The target is an L7Ae-like ribosomal protein from Negativicoccus succinicivorans, a member of a family that binds RNA kink-turns. The site is a mostly helical surface, with small hydrophobic patches, several arginines and a few loop residues.

Target sequence: MNLERALSLLGIAQRSGNVISGSDTLIKTLRNGDGELLIIAADCARNNREKLVHLAEREQIDYCFAATATELGDAIGKARRVAVLIMDRGLARAVRERLDE

The starting binder is a nanobody of 115 residues: QVQLVESGGGLVQAGGSLRLSCAASGFNFPKSDFYWYRQAPGKEREWVAAIDSKGMITEYADSVKGRFTISRDNAKNTVYLQMNSLKPEDTAVYYCYVNYTWAYWGQGTQVTVSA

Folding the sequences together gives this model.
Amino acid sequence: MNLERALSLLGIAQRSGNVISGSDTLIKTLRNGDGELLIIAADCARNNREKLVHLAEREQIDYCFAATATELGDAIGKARRVAVLIMDRGLARAVRERLDE
Amino acid sequence: QVQLVESGGGLVQAGGSLRLSCAASGFNFPKSDFYWYRQAPGKEREWVAAIDSKGMITEYADSVKGRFTISRDNAKNTVYLQMNSLKPEDTAVYYCYVNYTWAYWGQGTQVTVSA
């Protein structure tokens, strides 16, 4: 795992306009079947984590667990974020590759 | 007015090289990240490369990594894509992209790589 590089690329993705965050918007987006990679913070509370995983699996959206909520928020220039959703296929693949290293 | 003007496309044989340019104006270029995308006929537009505002961080799609290099010259308000070892599957219209208050795309430049 190259978390530093993955979070840096997540910031690049955010600045391109290709990251959704914030619980209401993120949930609505997932329910529409939109998104390429859902990153769930490792410190996400169990009930919220289970909801997010259920939605991602139902909509066949790729997901993984990485970073803390503080680290995800910092990477995109926002307060703590328990999850972020990458909307661009190429950027999502590149972030996932860094997380899988 | 935000403008992105790509140039440098053309017809090249496989194994060849091209250098694309994106001349940018109408916004705070030194504070903006830049992205190259491409779209082959009948396919969705896909991300190719990105460079941060300072030119210190670059990232590439797997299909072009090692062959393409994104760079920028903030004094000239220009972003470049050096494309080496070109393959027929690199044939596409290449677009410069920036997200400044709004998503802005250039008109694109055609790259055609013959076998």
């Amino acid at each position: 795992m190259n978390l530093e590089r993955a979070l840096s690329l997540l910031g690049i993705a955010q600045r391109s306009g290709n990251v959704i965050s914030g619980s209401d918007t993120l949930i609505k987006t997932l329910r529409n079947g939109d998104g390429e990679l859902l990153i769930i913070a490792a410190d996400c509370a169990r009930n919220n984590r289970e909801k997010l995983v259920h939605l991602a699996e139902r909509e066949q959206i790729d997901y993984c667990f990485a970073a803390t909520a503080t680290e995800l928020g910092d990477a995109i220039g926002k307060a703590r974020r328990v999850a972020v959703l990458i909307m661009d296929r190429g950027l999502a693949r590149a972030v996932r590759e860094r997380l899988d290293e | 007015q935000v403008q992105l003007v790509e140039s440098g496309g053309g017809l090249v044989q496989a194994g060849g090289s091209l250098r694309l340019s994106c001349a940018a104006s109408g916004f705070n270029f030194p504070k903006s990240d830049f992205y190259w995308y491409r779209q082959a006929p009948g396919k969705e537009r896909e991300w190719v490369a990105a460079i941060d505002s300072k030119g210190m961080i670059t990232e590439y799609a797997d299909s072009v990594k090692g062959r393409f290099t994104i760079s920028r010259d903030n004094a000239k308000n220009t972003v470049y894509l050096q494309m080496n070892s070109l393959k027929p599957e690199d044939t596409a219209v290449y677009y410069c992209y920036v997200n400044y208050t709004w998503a802005y795309w250039g008109q694109g430049t055609q790259v055609t790589v013959s076998a």

Numbering runs sequentially along each chain and follows no antibody scheme. The site draws on two stretches of the target, Arg5 to Asn18 and Asp88 to Arg98. Every mutation is in the binder, and each step is compared with the working design, the best one so far. All structures and binding outcomes here are computed, not measured.

Q: What does D33W, in CDR1, do to the starting design?

A: Computed binding goes down sharply. Binder Asp33 lies against target Arg15 and forms a salt bridge with it. Tryptophan is bulky and uncharged, so losing that pairing is a likely cause, although the variant has no reliable pose to inspect.

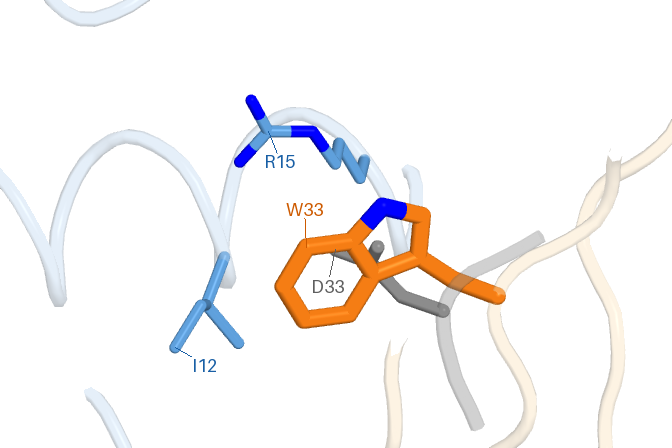
D33W is shown with the old side chain in gray, the new one in orange, and target Ile12 and Arg15 in blue. In every panel, a dashed line is a polar contact in that particular model; the text counts only contacts that most of the models share.

Q: How does Y35G in CDR1 fare together with I57L and E59D in CDR2?

A: The variant is a far poorer predicted binder, and its placement is uncertain. In the working design, Tyr35 rests on target Ile12 and Ser16 and hydrogen-bonds to their backbone. Binder Ile57 also contacts Ile12, while Glu59 forms salt bridges with target Arg5 and Arg98. Glycine removes the whole tyrosine side chain and aspartate shortens the acid's reach, but the three mutations cannot be judged separately.

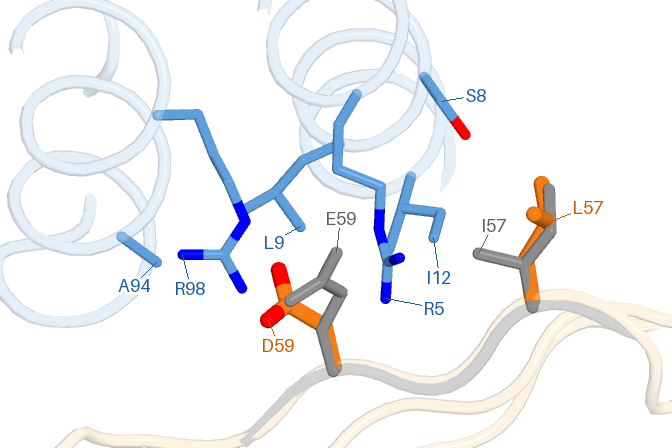
E59D and I57L are laid onto the earlier design's pose, near target Arg5, Ser8, Ile12 and Arg98.

Q: What happens with Y97F and N99R in CDR3?

A: Predicted binding is weaker. Phe97 still lies against target Ser16 but lacks the hydroxyl that bonded to its backbone. Arg99 contacts target Ser16 and Gly17, without the hydrogen bond Asn99 made to the backbone of Arg15. Either mutation could be responsible.

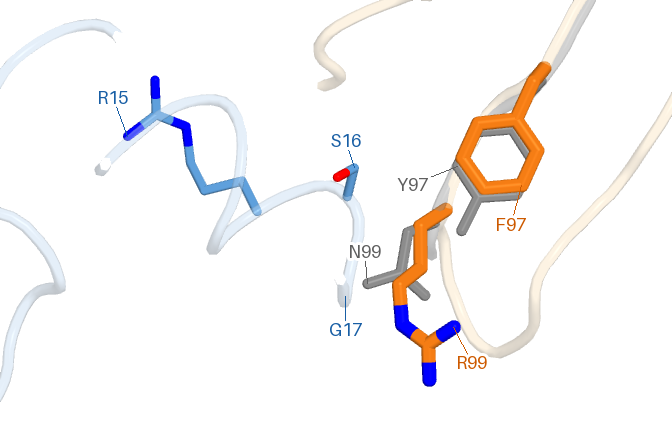
N99R and Y97F appear beside target Arg15, Ser16 and Gly17.

Q: What about Y35F, I57L and E59N together?

A: This variant is predicted to bind much more weakly, and no dependable pose emerges. Phenylalanine cannot make Tyr35's hydrogen bonds, and neutral asparagine cannot make Glu59's salt bridges. Both losses are plausible causes, though this step isolates neither.

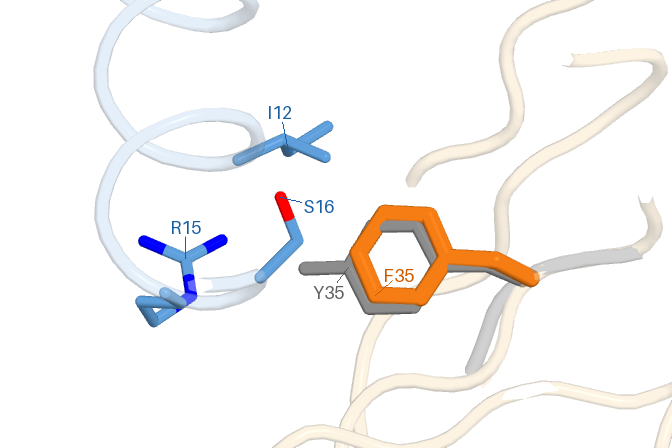
Y35F is shown with target Ile12, Arg15 and Ser16.

Q: How does Y97L fare on its own?

A: Computed binding falls steeply, and the complex cannot be modelled with confidence. Leucine has neither the flat ring nor the hydroxyl of Tyr97, which suggests that a plain hydrophobic side chain is not enough beside target Ser16.

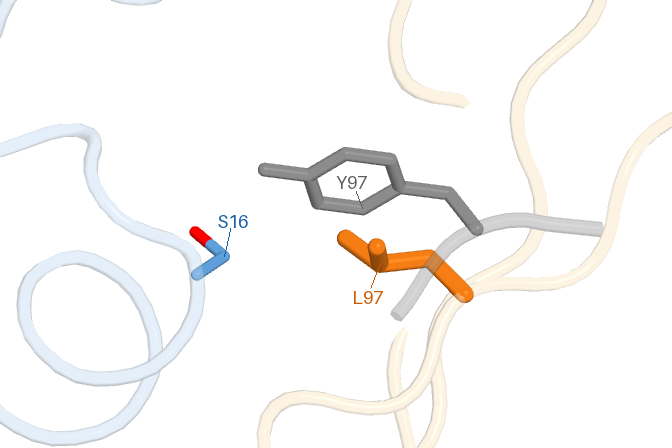
Y97L is shown next to target Ser16.

Q: What follows from pairing Y35F with T58G in CDR2?

A: The result is a poorer predicted binder. Phe35 stays against target Ile12 and Ser16 but loses the hydrogen bonds to their backbone. Thr58 had no consistent contact, Gly58 only grazes target Arg5, and binder Ile57 loses its packing against Ile12. The missing hydroxyl may be the cause, but glycine could also loosen CDR2.

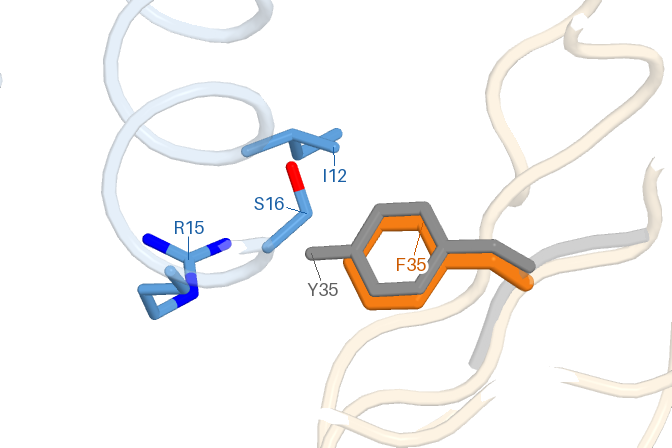
Y35F appears alongside target Ile12, Arg15 and Ser16.

Q: What does A103R do in CDR3?

A: Computed binding goes up. Ala103 made no lasting contact, whereas Arg103 lies against Gly17 in a target loop and hydrogen-bonds to its backbone. A long side chain tipped with hydrogen-bond donors seems to reach a partner that alanine cannot. A103R joins the working design.

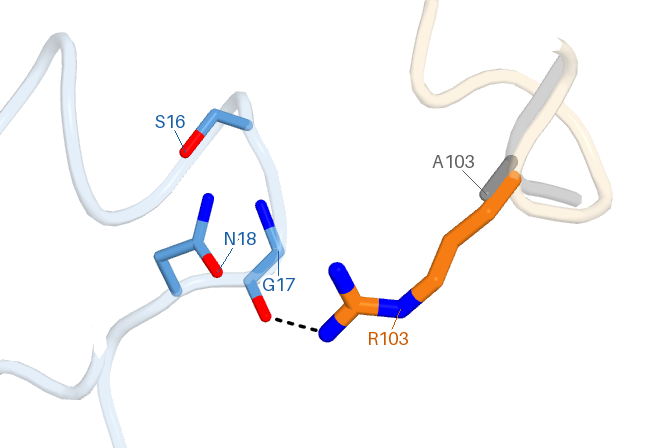
A103R is shown with target Ser16, Gly17 and Asn18.

Q: What is the effect of E59N alone?

A: Predicted binding is far weaker. Asn59 keeps glutamate's contact with target Leu9, but the salt bridges to Arg5 and Arg98 are gone. Since the packing survives, charge pairing appears to be Glu59's main contribution.

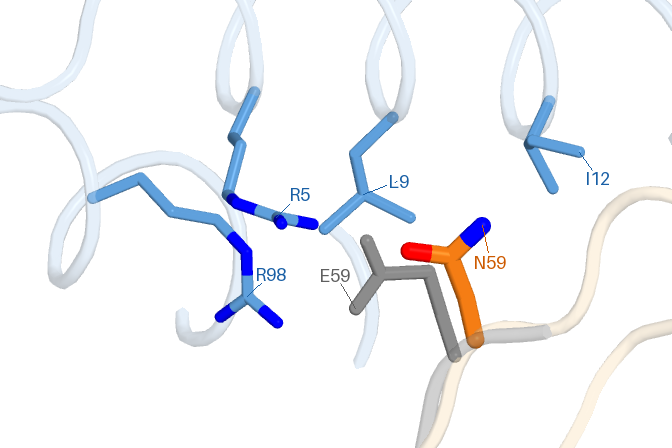
E59N is shown among target Arg5, Leu9, Ile12 and Arg98.

Q: And what is the effect of I57L alone?

A: The variant is predicted to bind more tightly. In the current working design, Ile57 only brushes target Ser8 and Ile12, while Leu57 settles against both. Leucine branches farther from the backbone, which may fit this helix face better. Binder Tyr37 loses its packing against target Asp88, but the balance is favorable and I57L is kept. Its earlier appearances show how companion mutations can mask a useful one.

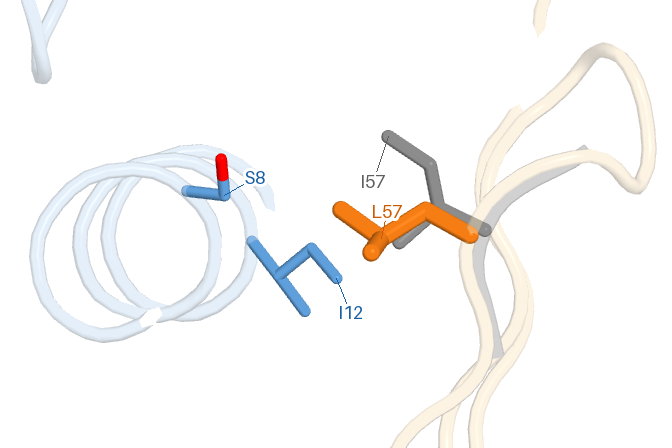
I57L appears beside target Ser8 and Ile12.

Q: How does D52T in CDR2 fare with Y100V and W102E in CDR3?

A: Predicted binding is stronger, and all three are carried forward. Asp52 had only marginal contact with target Arg15, whereas Thr52 rests on Ile12, a hydrophobic partner that could suit threonine's methyl group. Positions 100 and 102 have no consistent target contact before or after. Thr52 offers the visible explanation, but indirect effects from the other two remain possible.

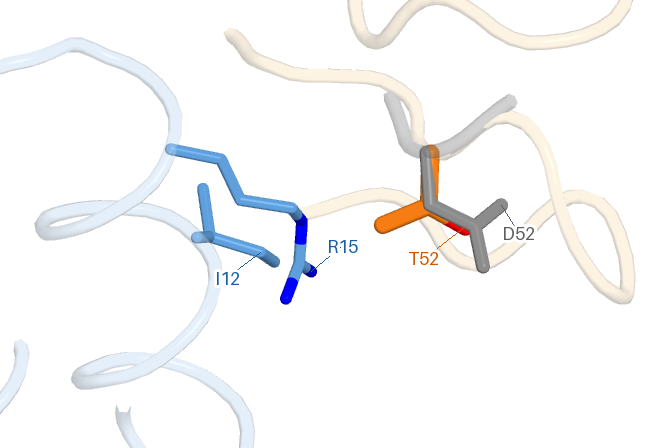
D52T is shown with target Ile12 and Arg15.

Q: What happens with S32Y in CDR1 and N99Y in CDR3?

A: The pair makes a better predicted binder and enters the working design. Tyr99 gives up asparagine's hydrogen bond to the backbone of target Arg15, but covers Gly17 as well as Ser16. Neither residue at position 32 engages the target steadily. In the binder framework, Tyr37 regains its packing against target Asp88, and Glu44 gains a salt bridge with target Arg89. The benefit may therefore be spread across the interface, and neither mutation can claim it alone.

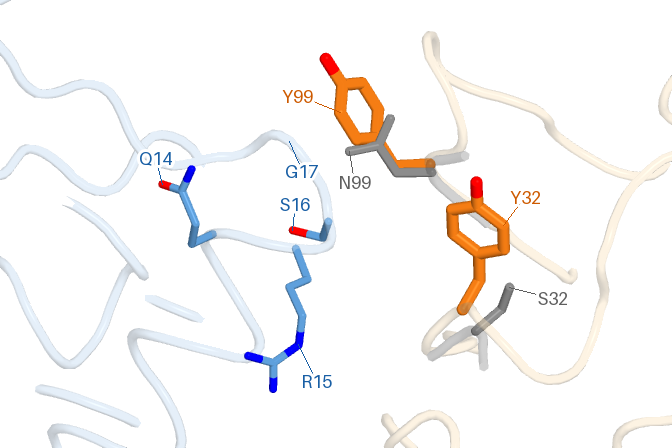
N99Y and S32Y are shown with target Gln14, Arg15, Ser16 and Gly17.

Q: What do Y35V and T52M do together?

A: Computed binding goes down a long way, leaving no trustworthy pose. Both original residues contact target Ile12. Valine removes Tyr35's ring and hydroxyl, and methionine may crowd the space that threonine occupied, but their shares of the loss are unknown.

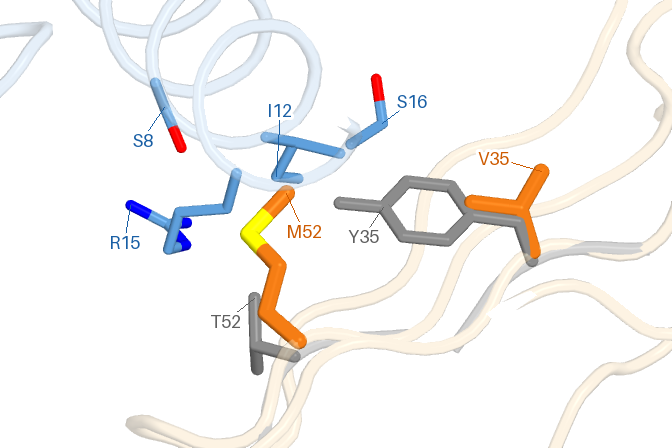
T52M and Y35V are laid onto the earlier design's pose, beside target Ser8, Ile12, Arg15 and Ser16.

Q: How does the design respond to D33K?

A: It is predicted to bind far more weakly, and its position on the target becomes uncertain. Lysine puts a positive charge where Asp33 paired with target Arg15, probably turning attraction into repulsion. Together with D33W, this points to a need for the acid.

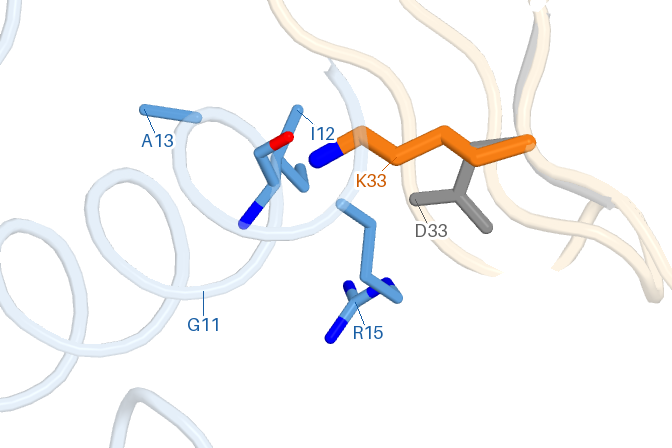
D33K is laid onto the earlier design's pose, near target Gly11, Ile12, Ala13 and Arg15.

Q: What does E59W do?

A: Predicted binding is much weaker. The binder adopts a different pose, with Trp59 against target Ile12 and Leu91 and no salt bridges from this position to Arg5 or Arg98. Hydrophobic contact apparently does not make up for the charge pairing, in line with E59N.

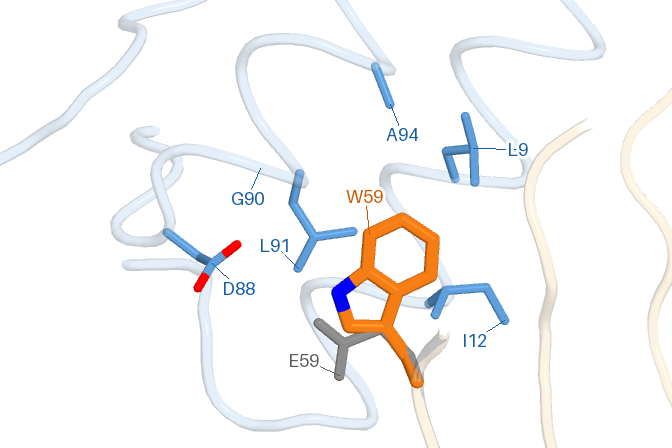
E59W is shown with the old binder laid onto the new pose, near target Leu9, Ile12, Leu91 and Ala94.

Q: How does Y35V fare by itself?

A: Computed binding drops heavily. Val35 scarcely reaches target Ser16, and both the Ile12 contact and the backbone hydrogen bonds disappear. A new backbone hydrogen bond from binder Thr58 to target Arg5 does not compensate. Valine seems too short for this spot, and it causes a large loss even without T52M.

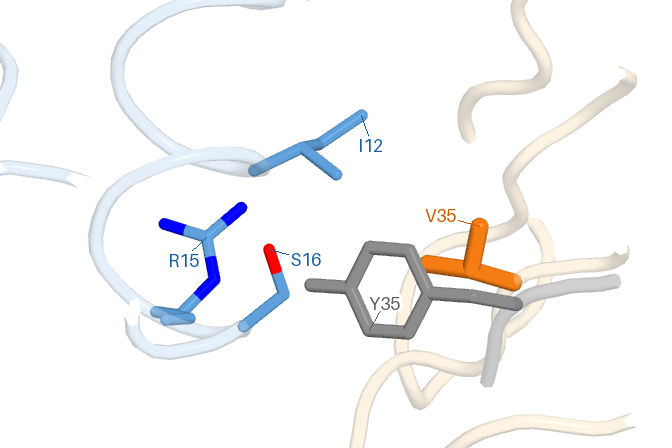
Y35V is shown with target Ile12, Arg15 and Ser16.

Q: What comes of combining Y35W with A50L in CDR2?

A: The variant is a much poorer predicted binder. Trp35 still covers target Ile12 and Ser16, but without tyrosine's hydrogen bonds. Leu50 presses against Ile12, which Ala50 only skimmed, and binder Asp33 loses its packing against target Arg15. The lost bonds, the added bulk or both may be responsible.

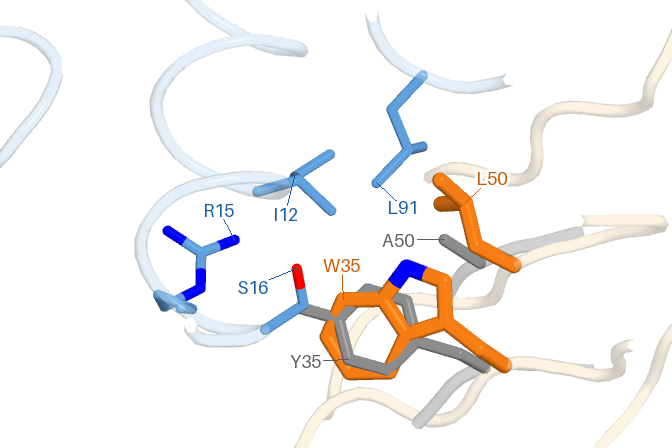
Y35W and A50L appear among target Ile12, Arg15, Ser16 and Leu91.

The best design overall carries S32Y, D52T, I57L, N99Y, Y100V, W102E and A103R. It is predicted to bind far more tightly than the starting nanobody, and its interface is modelled with confidence.

Its sequence: QVQLVESGGGLVQAGGSLRLSCAASGFNFPKYDFYWYRQAPGKEREWVAAITSKGMLTEYADSVKGRFTISRDNAKNTVYLQMNSLKPEDTAVYYCYVYVTERYWGQGTQVTVSA

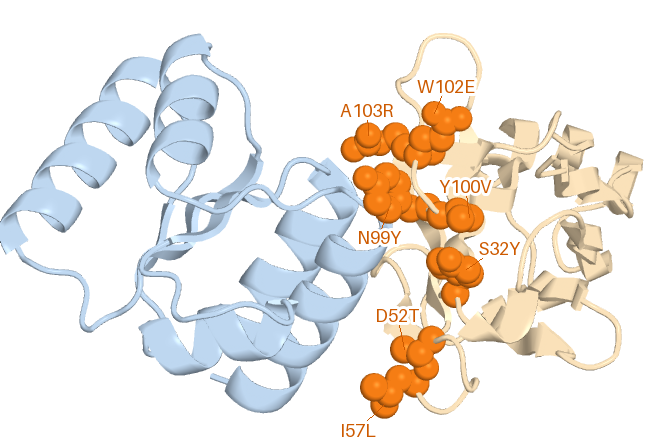
The whole final complex is shown with the target in pale blue, the binder in pale orange, and side chains that differ from the start as orange spheres.

Against this target, the predictions favor acids facing the arginines: binder Asp33 for target Arg15, and Glu59 for Arg5 and Arg98. They also favor tyrosine at binder positions 35 and 97, where a ring packs on the helix and a hydroxyl bonds to its backbone, Tyr35 at target Ile12 and Ser16, and Tyr97 at Ser16.

Around that core, they favor a long hydrogen-bond donor, Arg103, reaching target Gly17. Leucine is preferred to isoleucine at 57, although its packing is not among the final design's steady contacts. Thr52 on target Ile12 and Tyr99 on Ser16 and Gly17 also fit, but each arrived with other mutations. The binder framework adds Trp47 on target Gly90, Leu91 and Ala94, Tyr37 on Asp88, and Glu44 on Arg89. These were never varied, nor were binder Asp62 and Lys65, which sit near the like charges of target Glu97 and Arg98.

The predictions argue against removing the charge at 33 or 59, reversing it at 33, or trading tyrosine at 35 or 97 for a side chain that packs without bonding to the target's backbone.